A two-helix minibinder against GTP cyclohydrolase 1 feedback regulatory protein

A phenylalanine sits in a loop of the GTP cyclohydrolase 1 feedback regulatory protein from Pancrustacea, between an arginine and an asparagine and near a helix bearing valine, alanine and leucine. A 63-residue minibinder facing this site was altered in rounds, each made on and compared with the best design so far, the current lead. Every structure and binding outcome described here was computed, and none was measured.

Target sequence: MPYIVVKGNLTPREEGRNHWLVSVSGLKGQDREQLARFNALGQTDNYTVLFPQHPCVILSALEVLGFQVVTSCPGVPEDSDSYVWTLKKELPPPPDDLDDSDSS

Starting binder: SSSSDNAEYERILEASIASLKEYLKQYKRENPDSDDETVRRFIAVIKLAIRELKEQLEEVRSS

Computed backbone of the complex, before any changes:
């Protein structure tokens, strides 16, 4: 059951490196390769990719890849500029003998 | 926050825009006869990403 977690800010940061910083954790193989073409910053561990883009852009890309947001919540109250989304890849109703050679 | 961080942020935005424009061209080249809905939607999202970065770049340059 591939769940992914997206963290990002909805209030532009004053400064530092980026107004927007979005992290995507848990993305697998080909989905990760396609999303990384959205100009990943490359500062990831083996599981997390960072992006200098507004969260809505990254979430929109993930929706095209077949993911759907199942939960969204703000971060801790003390840090109101962070939000967390949990997504999963929604599969069409399986016909019982699922062939998972492609991403669907 | 320092002004060197703003200059670095501007450079990151410029590089990101250039990279996405190249990605868009390559993606269209790799999918020249797009009759796949996913391909069309991906092109639209790439264009949206470029537009959002250009708006951020304008804001950084104006401040």
């Amino acid at each position: 059951m591939p769940y992914i977690v997206v963290k990002g800010n909805l209030t532009p940061r004053e400064e530092g490196r980026n107004h927007w910083l979005v992290s995507v954790s848990g993305l697998k193989g080909q989905d990760r390769e396609q999303l990384a073409r959205f100009n990943a910053l490359g500062q990831t561990d083996n599981y997390t990719v960072l992006f200098p883009q507004h969260p809505c852009v990254i979430l929109s890309a993930l929706e095209v890849l077949g993911f759907q947001v199942v939960t969204s919540c703000p971060g801790v109250p003390e840090d109101s500029d962070s939000y967390v989304w949990t997504l999963k890849k929604e599969l069409p109703p399986p016909p019982d003998d699922l062939d998972d050679s492609d991403s669907s | 926050s320092s002004s060197s961080d703003n200059a670095e942020y501007e450079r990151i935005l410029e590089a990101s825009i250039a990279s996405l424009k190249e990605y868009l061209k390559q993606y269209k080249r790799e999918n020249p006869d797009s009759d796949d809905e996913t391909v069309r939607r991906f092109i639209a999202v790439i264009k949206l990403a470029i537009r959002e970065l250009k708006e951020q770049l304008e804001e950084v340059r104006s401040s």

At the start, target F38 was surrounded by L20 and Y23 from the binder's first helix and F42, V45, I46 and A49 from its second. Residues below belong to the binder unless assigned to the target.

The read on the first round, S16K/T38Y/I46M, was a large loss in predicted affinity. In the first helix, S16 had hydrogen-bonded to target N39. In the second, I46 had rested on target F38 and T38 had grazed target V64. The variant had no reliable placement. All three swaps added length or bulk, so crowding was plausible, but none could be blamed individually.

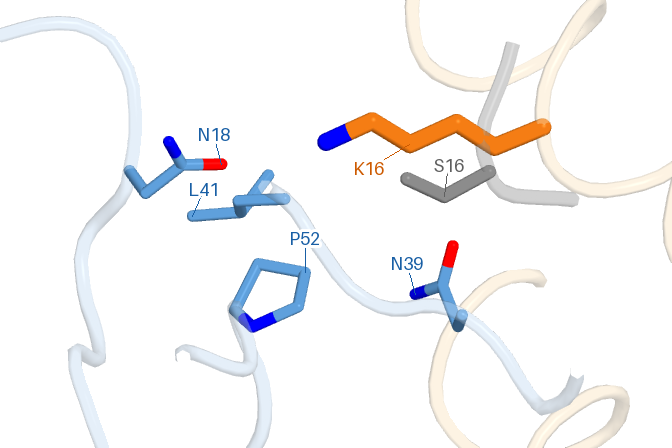
S16K beside target N18, N39, L41 and P52, with the old side chain gray, the new one orange and target residues blue. The close-ups each come from a single predicted structure, whose polar contacts are dashed; the description keeps to bonds found in a majority of the models.

With S19G/Q26Y/R41L, predicted binding deteriorated sharply versus the current lead. S19 and Q26 in the first helix had hydrogen-bonded to target N39 and R37, respectively, while R41 in the second lay against target V64. No dependable complex emerged. Glycine lacks serine's hydroxyl and tends to loosen helices, which may have contributed.

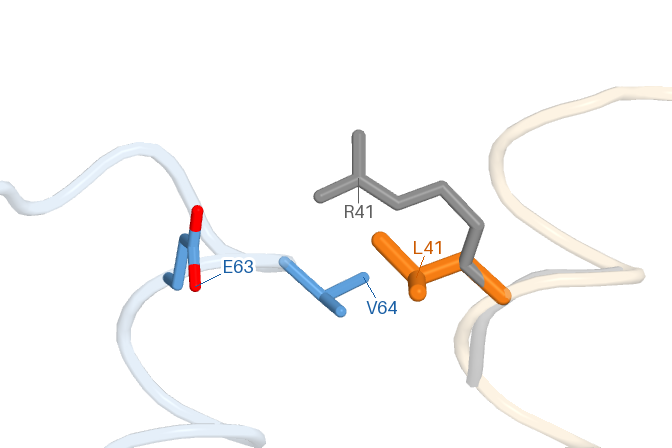
R41L near target E63 and V64, with the variant laid onto the earlier design's pose.

The L20K/L53E variant was predicted to bind the target worse. L20 had touched target F38, and L53 in the second helix had touched target Q53. Where their replacements would sit was uncertain, though burying charges in place of leucines would probably carry a cost in shedding water.

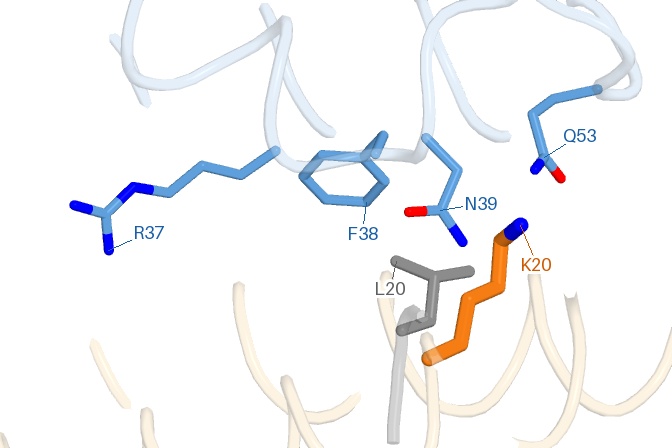
L20K with target R37, F38, N39 and Q53.

Y9E/Y23F/Y27K/F42M had no real effect on predicted binding. The binder nevertheless sat differently. In the first helix, E9 gave up the tyrosine's contacts with target R17, N18 and H19, F23 left target R37 for target Q53 and V57, and K27 reached target F38 and the backbone of target R37 from a previously idle position. M42 met target V57 and A61 in place of target Q34, V64 and L65. Positions 23 and 42 both stayed on target F38, which perhaps kept the two arrangements comparable.

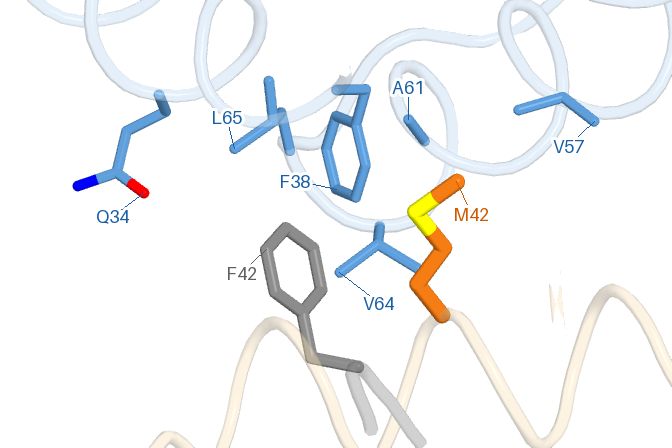
F42M with target Q34, F38, V57, A61, V64 and L65.

Checked in silico, Y9E/Y23F on its own looked like a wash. E9 again found no lasting partner, and F23 lay against target F38 and N39. As the binder shifted, L20 and V45 left target F38 and S16 lost its hydrogen bond, while I12 gained target P12 and H19. Gains and losses apparently balanced, and the starting design remained the current lead.

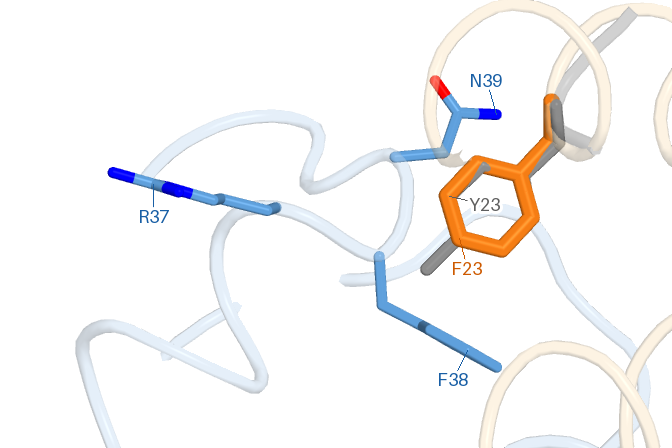
Y23F near target R37, F38 and N39, with the old binder laid onto the new pose.

For F42S/L53I, both in the second helix, the prediction was a steep fall in affinity. F42 had spanned target Q34, F38, V64 and L65, and L53 had met target Q53. The variant could not be placed with confidence. Serine was probably too small and polar for the largely hydrophobic patch, although the isoleucine may have shared responsibility.

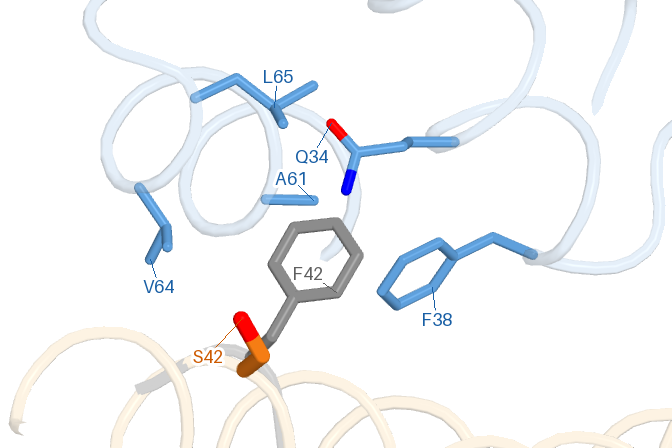
F42S among target Q34, F38, A61, V64 and L65, with the variant laid onto the earlier design's pose.

Under L48I/E52H, modelled binding declined against the current lead. Both second-helix residues had faced target V57, E52 closely and L48 only lightly. The variant's position was unresolved, and the old contacts did not explain the loss.

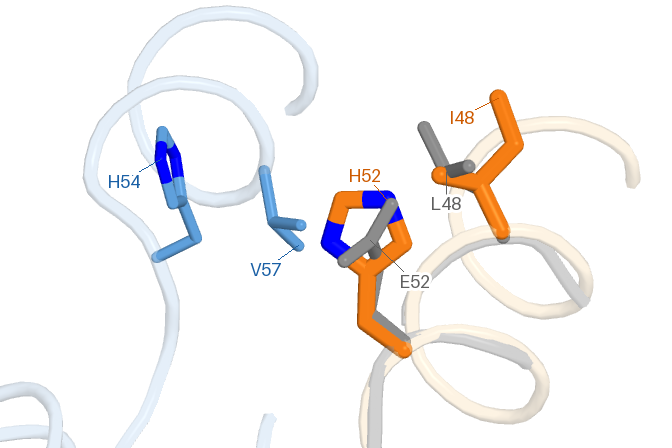
E52H and L48I with target H54 and V57.

The Q26K/T38S/R41K/E52D variant was predicted to bind far worse. Q26 had hydrogen-bonded to target R37, T38 and R41 had bordered target V64, and E52 had leaned on target V57. No trustworthy arrangement replaced this one. K26 may have repelled the target arginine, while the other swaps, although conservative, each left less side chain for packing.

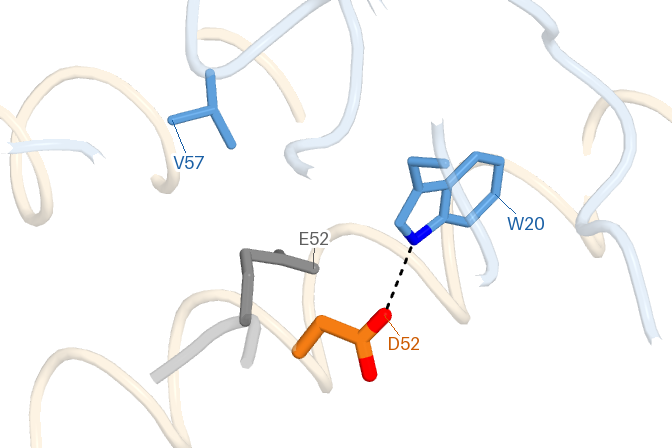
E52D with target W20 and V57.

F42M alone improved predicted binding and became the current lead. Methionine kept target F38, V64 and L65 but released target Q34. Farther away, Y9 lost target R17 and its hydrogen bond to the backbone of target H19. The contacts therefore did not account for the gain, though a flexible hydrophobic chain may have fitted more comfortably than a rigid ring in this design.

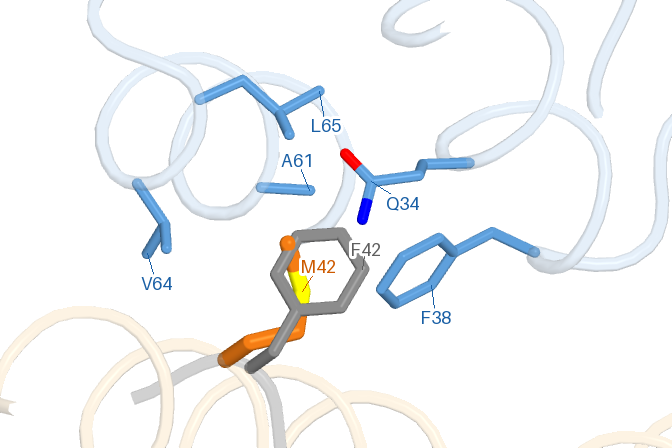
F42M with target Q34, F38, A61, V64 and L65.

Tested computationally, M42F/A49G/E52I looked like an upgrade, and all three swaps were carried forward. The restored F42 covered target F38, A61, V64 and L65. G49 traded alanine's contact with target F38 for a backbone hydrogen bond to target Q53, and I52 lay on target H54 where glutamate had met target V57. Elsewhere, E30 formed a salt bridge with target R37, Y23 bonded to the backbone of target Q34, and L48 settled on target V57. Since M42F undid a favorable swap, the gain probably involved position 49, 52 or both.

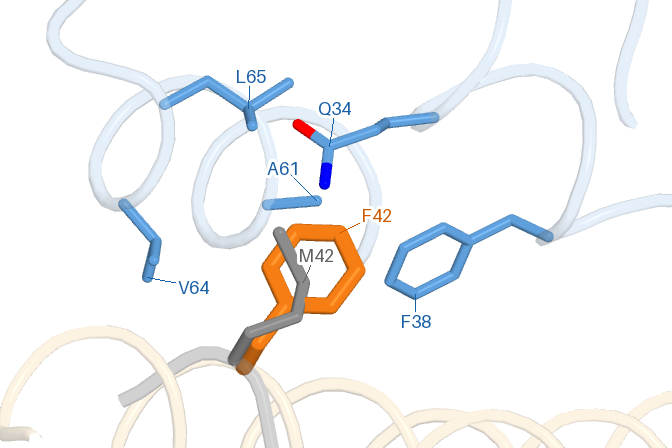
M42F with target Q34, F38, A61, V64 and L65.

The read on R41I/V45W/G49L was a large drop in computed affinity. Along the second helix, R41 had touched target V64, V45 had nestled among target F38, V57, S60 and A61, and G49 had brought its backbone up to target Q53. The variant found no convincing fit. Tryptophan and leucine were plausibly too large for so close an approach.

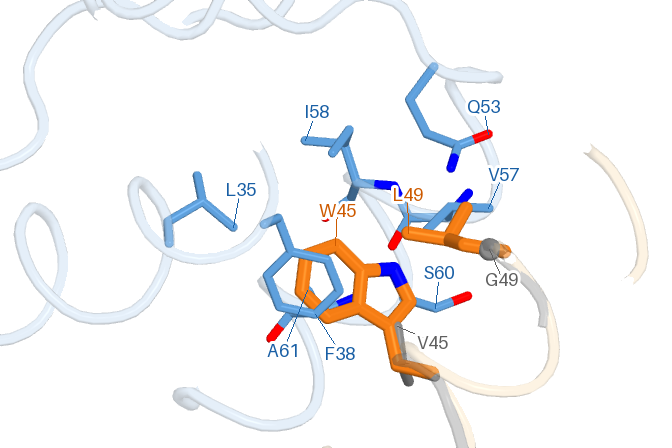
V45W and G49L among target L35, F38, Q53, V57, I58, S60 and A61, with the variant laid onto the earlier design's pose.

With Y9E/F42M, predicted binding held steady, and the current lead was unchanged. E9 kept the contact with target H19 and added a hydrogen bond to it, while M42 touched the same residues as F42. I12 gained target R17, but G49 and L53 both lost target Q53, perhaps offsetting any benefit.

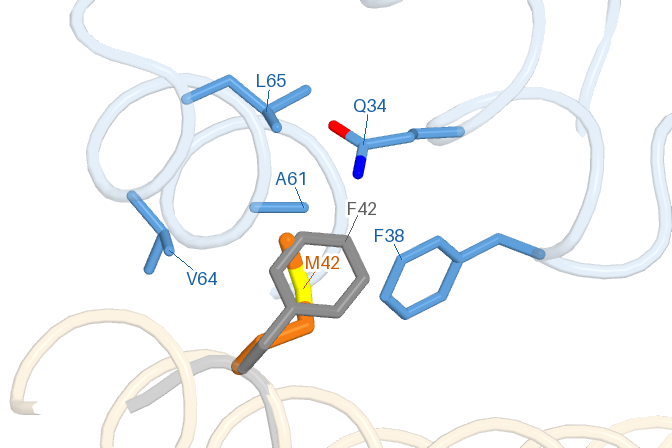
F42M beside target Q34, F38, A61, V64 and L65.

The E30Y variant was predicted to bind the target far worse. E30, late in the first helix, had been paired with target R37, and with tyrosine there the binder had no reliable position. This swap stood alone, so the loss belonged to it. Removal of the salt bridge was the likely reason, though the ring's bulk may also have mattered.

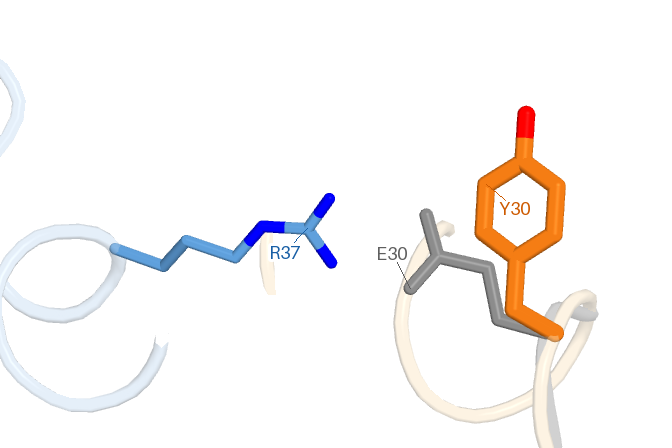
E30Y near target R37, with the variant laid onto the earlier design's pose.

E8S/S19G/F42E/L53Q greatly weakened modelled binding. In the first helix, E8 had lacked a steady partner and S19 had only brushed target A40. In the second, F42 had covered the hydrophobic patch and L53 had met target Q53. The new complex was too uncertain to interpret. A carboxylate facing target F38, V64 and L65 was the main suspect, consistent with the earlier serine variant, but neither swap was tested alone.

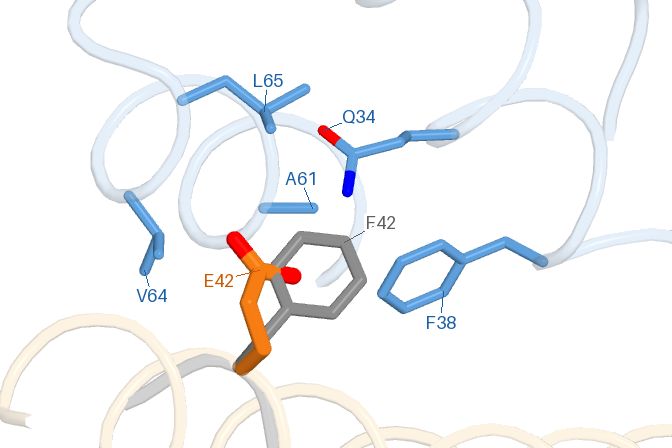
F42E among target Q34, F38, A61, V64 and L65, with the variant laid onto the earlier design's pose.

Checked in silico, N6D/F42M/L48M/L53N looked like an upgrade and became the current lead. Early in the first helix, D6 formed a salt bridge with target R13 where asparagine had made no stable contact. M42 held target F38, V64 and L65, M48 reached target C56 as well as V57, and N53 turned simple packing against target Q53 into a hydrogen bond. S16 also bonded to that glutamine and I52 gained target W20, while the bonds from Y23 and G49 disappeared. Better pairing of polar groups and longer hydrophobic reach could both have helped.

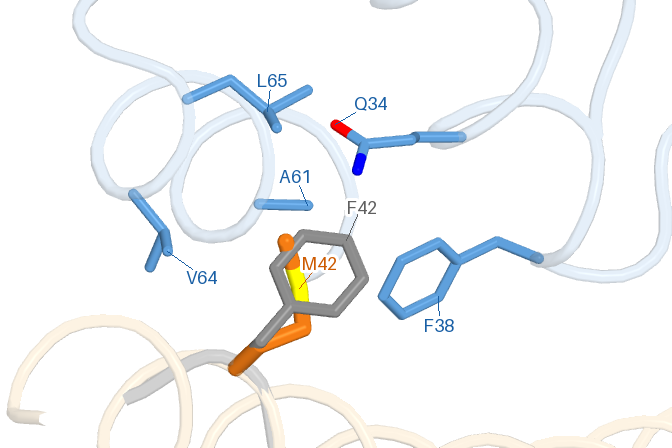
F42M among target Q34, F38, A61, V64 and L65.

For Y9E/Q56R, the prediction was a gain in affinity, and both swaps were kept. E9 retained the tyrosine's contacts with target N18 and H19, adding a hydrogen bond to the histidine and a salt bridge with target R13. Nearby, E8 gained target N18 and L13 gained target H19. R56 in the second helix lay on target P12 and W20 as glutamine had, although it brought a like charge near target R13. Earlier variants carrying Y9E had lacked this salt bridge and come out level, suggesting that glutamate's value depended on its setting, but Q56R may also have contributed.

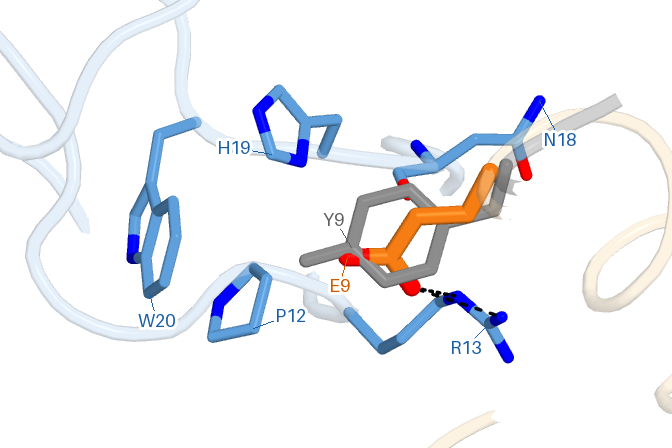
Y9E with target P12, R13, N18, H19 and W20.

With E8Q/S16D/I46V, predicted binding deteriorated severely versus the current lead. Q8 lost target N18, D16 bonded to target N39 instead of target Q53, and the smaller V46 still touched target F38. Both D6 and E9 lost their salt bridges with target R13, an indirect change that may explain much of the decline.

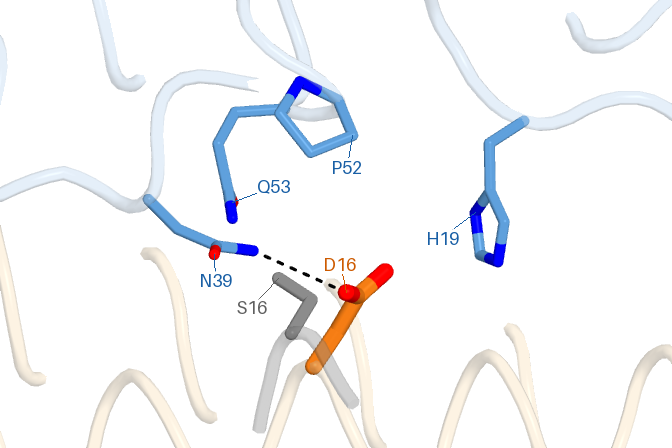
S16D with target H19, N39, P52 and Q53.

The D5A/D6N variant was predicted to bind about as well and was not adopted. Near the start of the first helix, D5 had only skimmed target R13 and N18, whereas A5 made a backbone hydrogen bond to the arginine. N6 replaced its predecessor's salt bridge with a hydrogen bond to the same residue. Neutral partners apparently sufficed here, perhaps because E9 still supplied a negative charge.

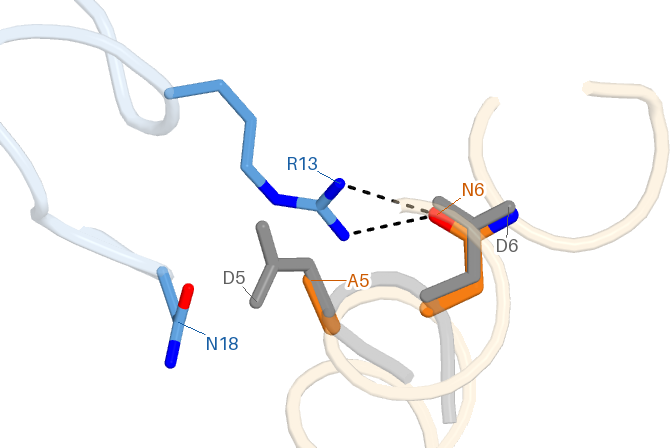
D5A and D6N with target R13 and N18.

The best design was thus the one from the Y9E/Q56R round. It differed from the start by N6D/Y9E/F42M/L48M/A49G/E52I/L53N/Q56R and was predicted to bind far better, through a confidently modelled interface.

Final binder: SSSSDDAEEERILEASIASLKEYLKQYKRENPDSDDETVRRMIAVIKMGIRINKERLEEVRSS

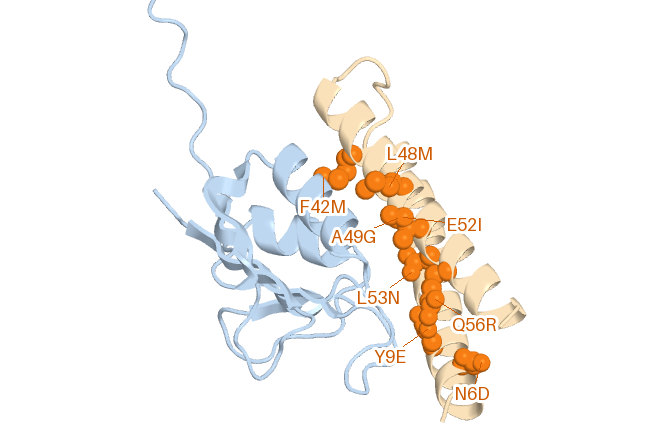
The whole final complex, with the target pale blue, the binder pale orange and side chains that differ from the start as orange spheres.

The predictions favored a hydrophobic center, with L20, Y23, M42, V45 and I46 around target F38. Position 42 suited methionine or phenylalanine, which also covered target V64 and L65, while positions 45 and 49 stayed small in every lead. M48 and I52 extended the packing to target C56, V57, H54 and W20, and R56 continued it to target P12. Around this center, the predictions favored complementary polar groups: glutamine at 26 and glutamate at 30 for target R37, glutamate at 9 with aspartate or asparagine at 6 for target R13, and small neutral hydrogen-bonding residues at 16 and 53 for target Q53 and at 19 for target N39. The clearest change to avoid was replacing E30 with tyrosine. Combined swaps also argued, less directly, against charge at 16 or 20, glycine at 19, serine or glutamate at 42, and bulk at 45 or 49.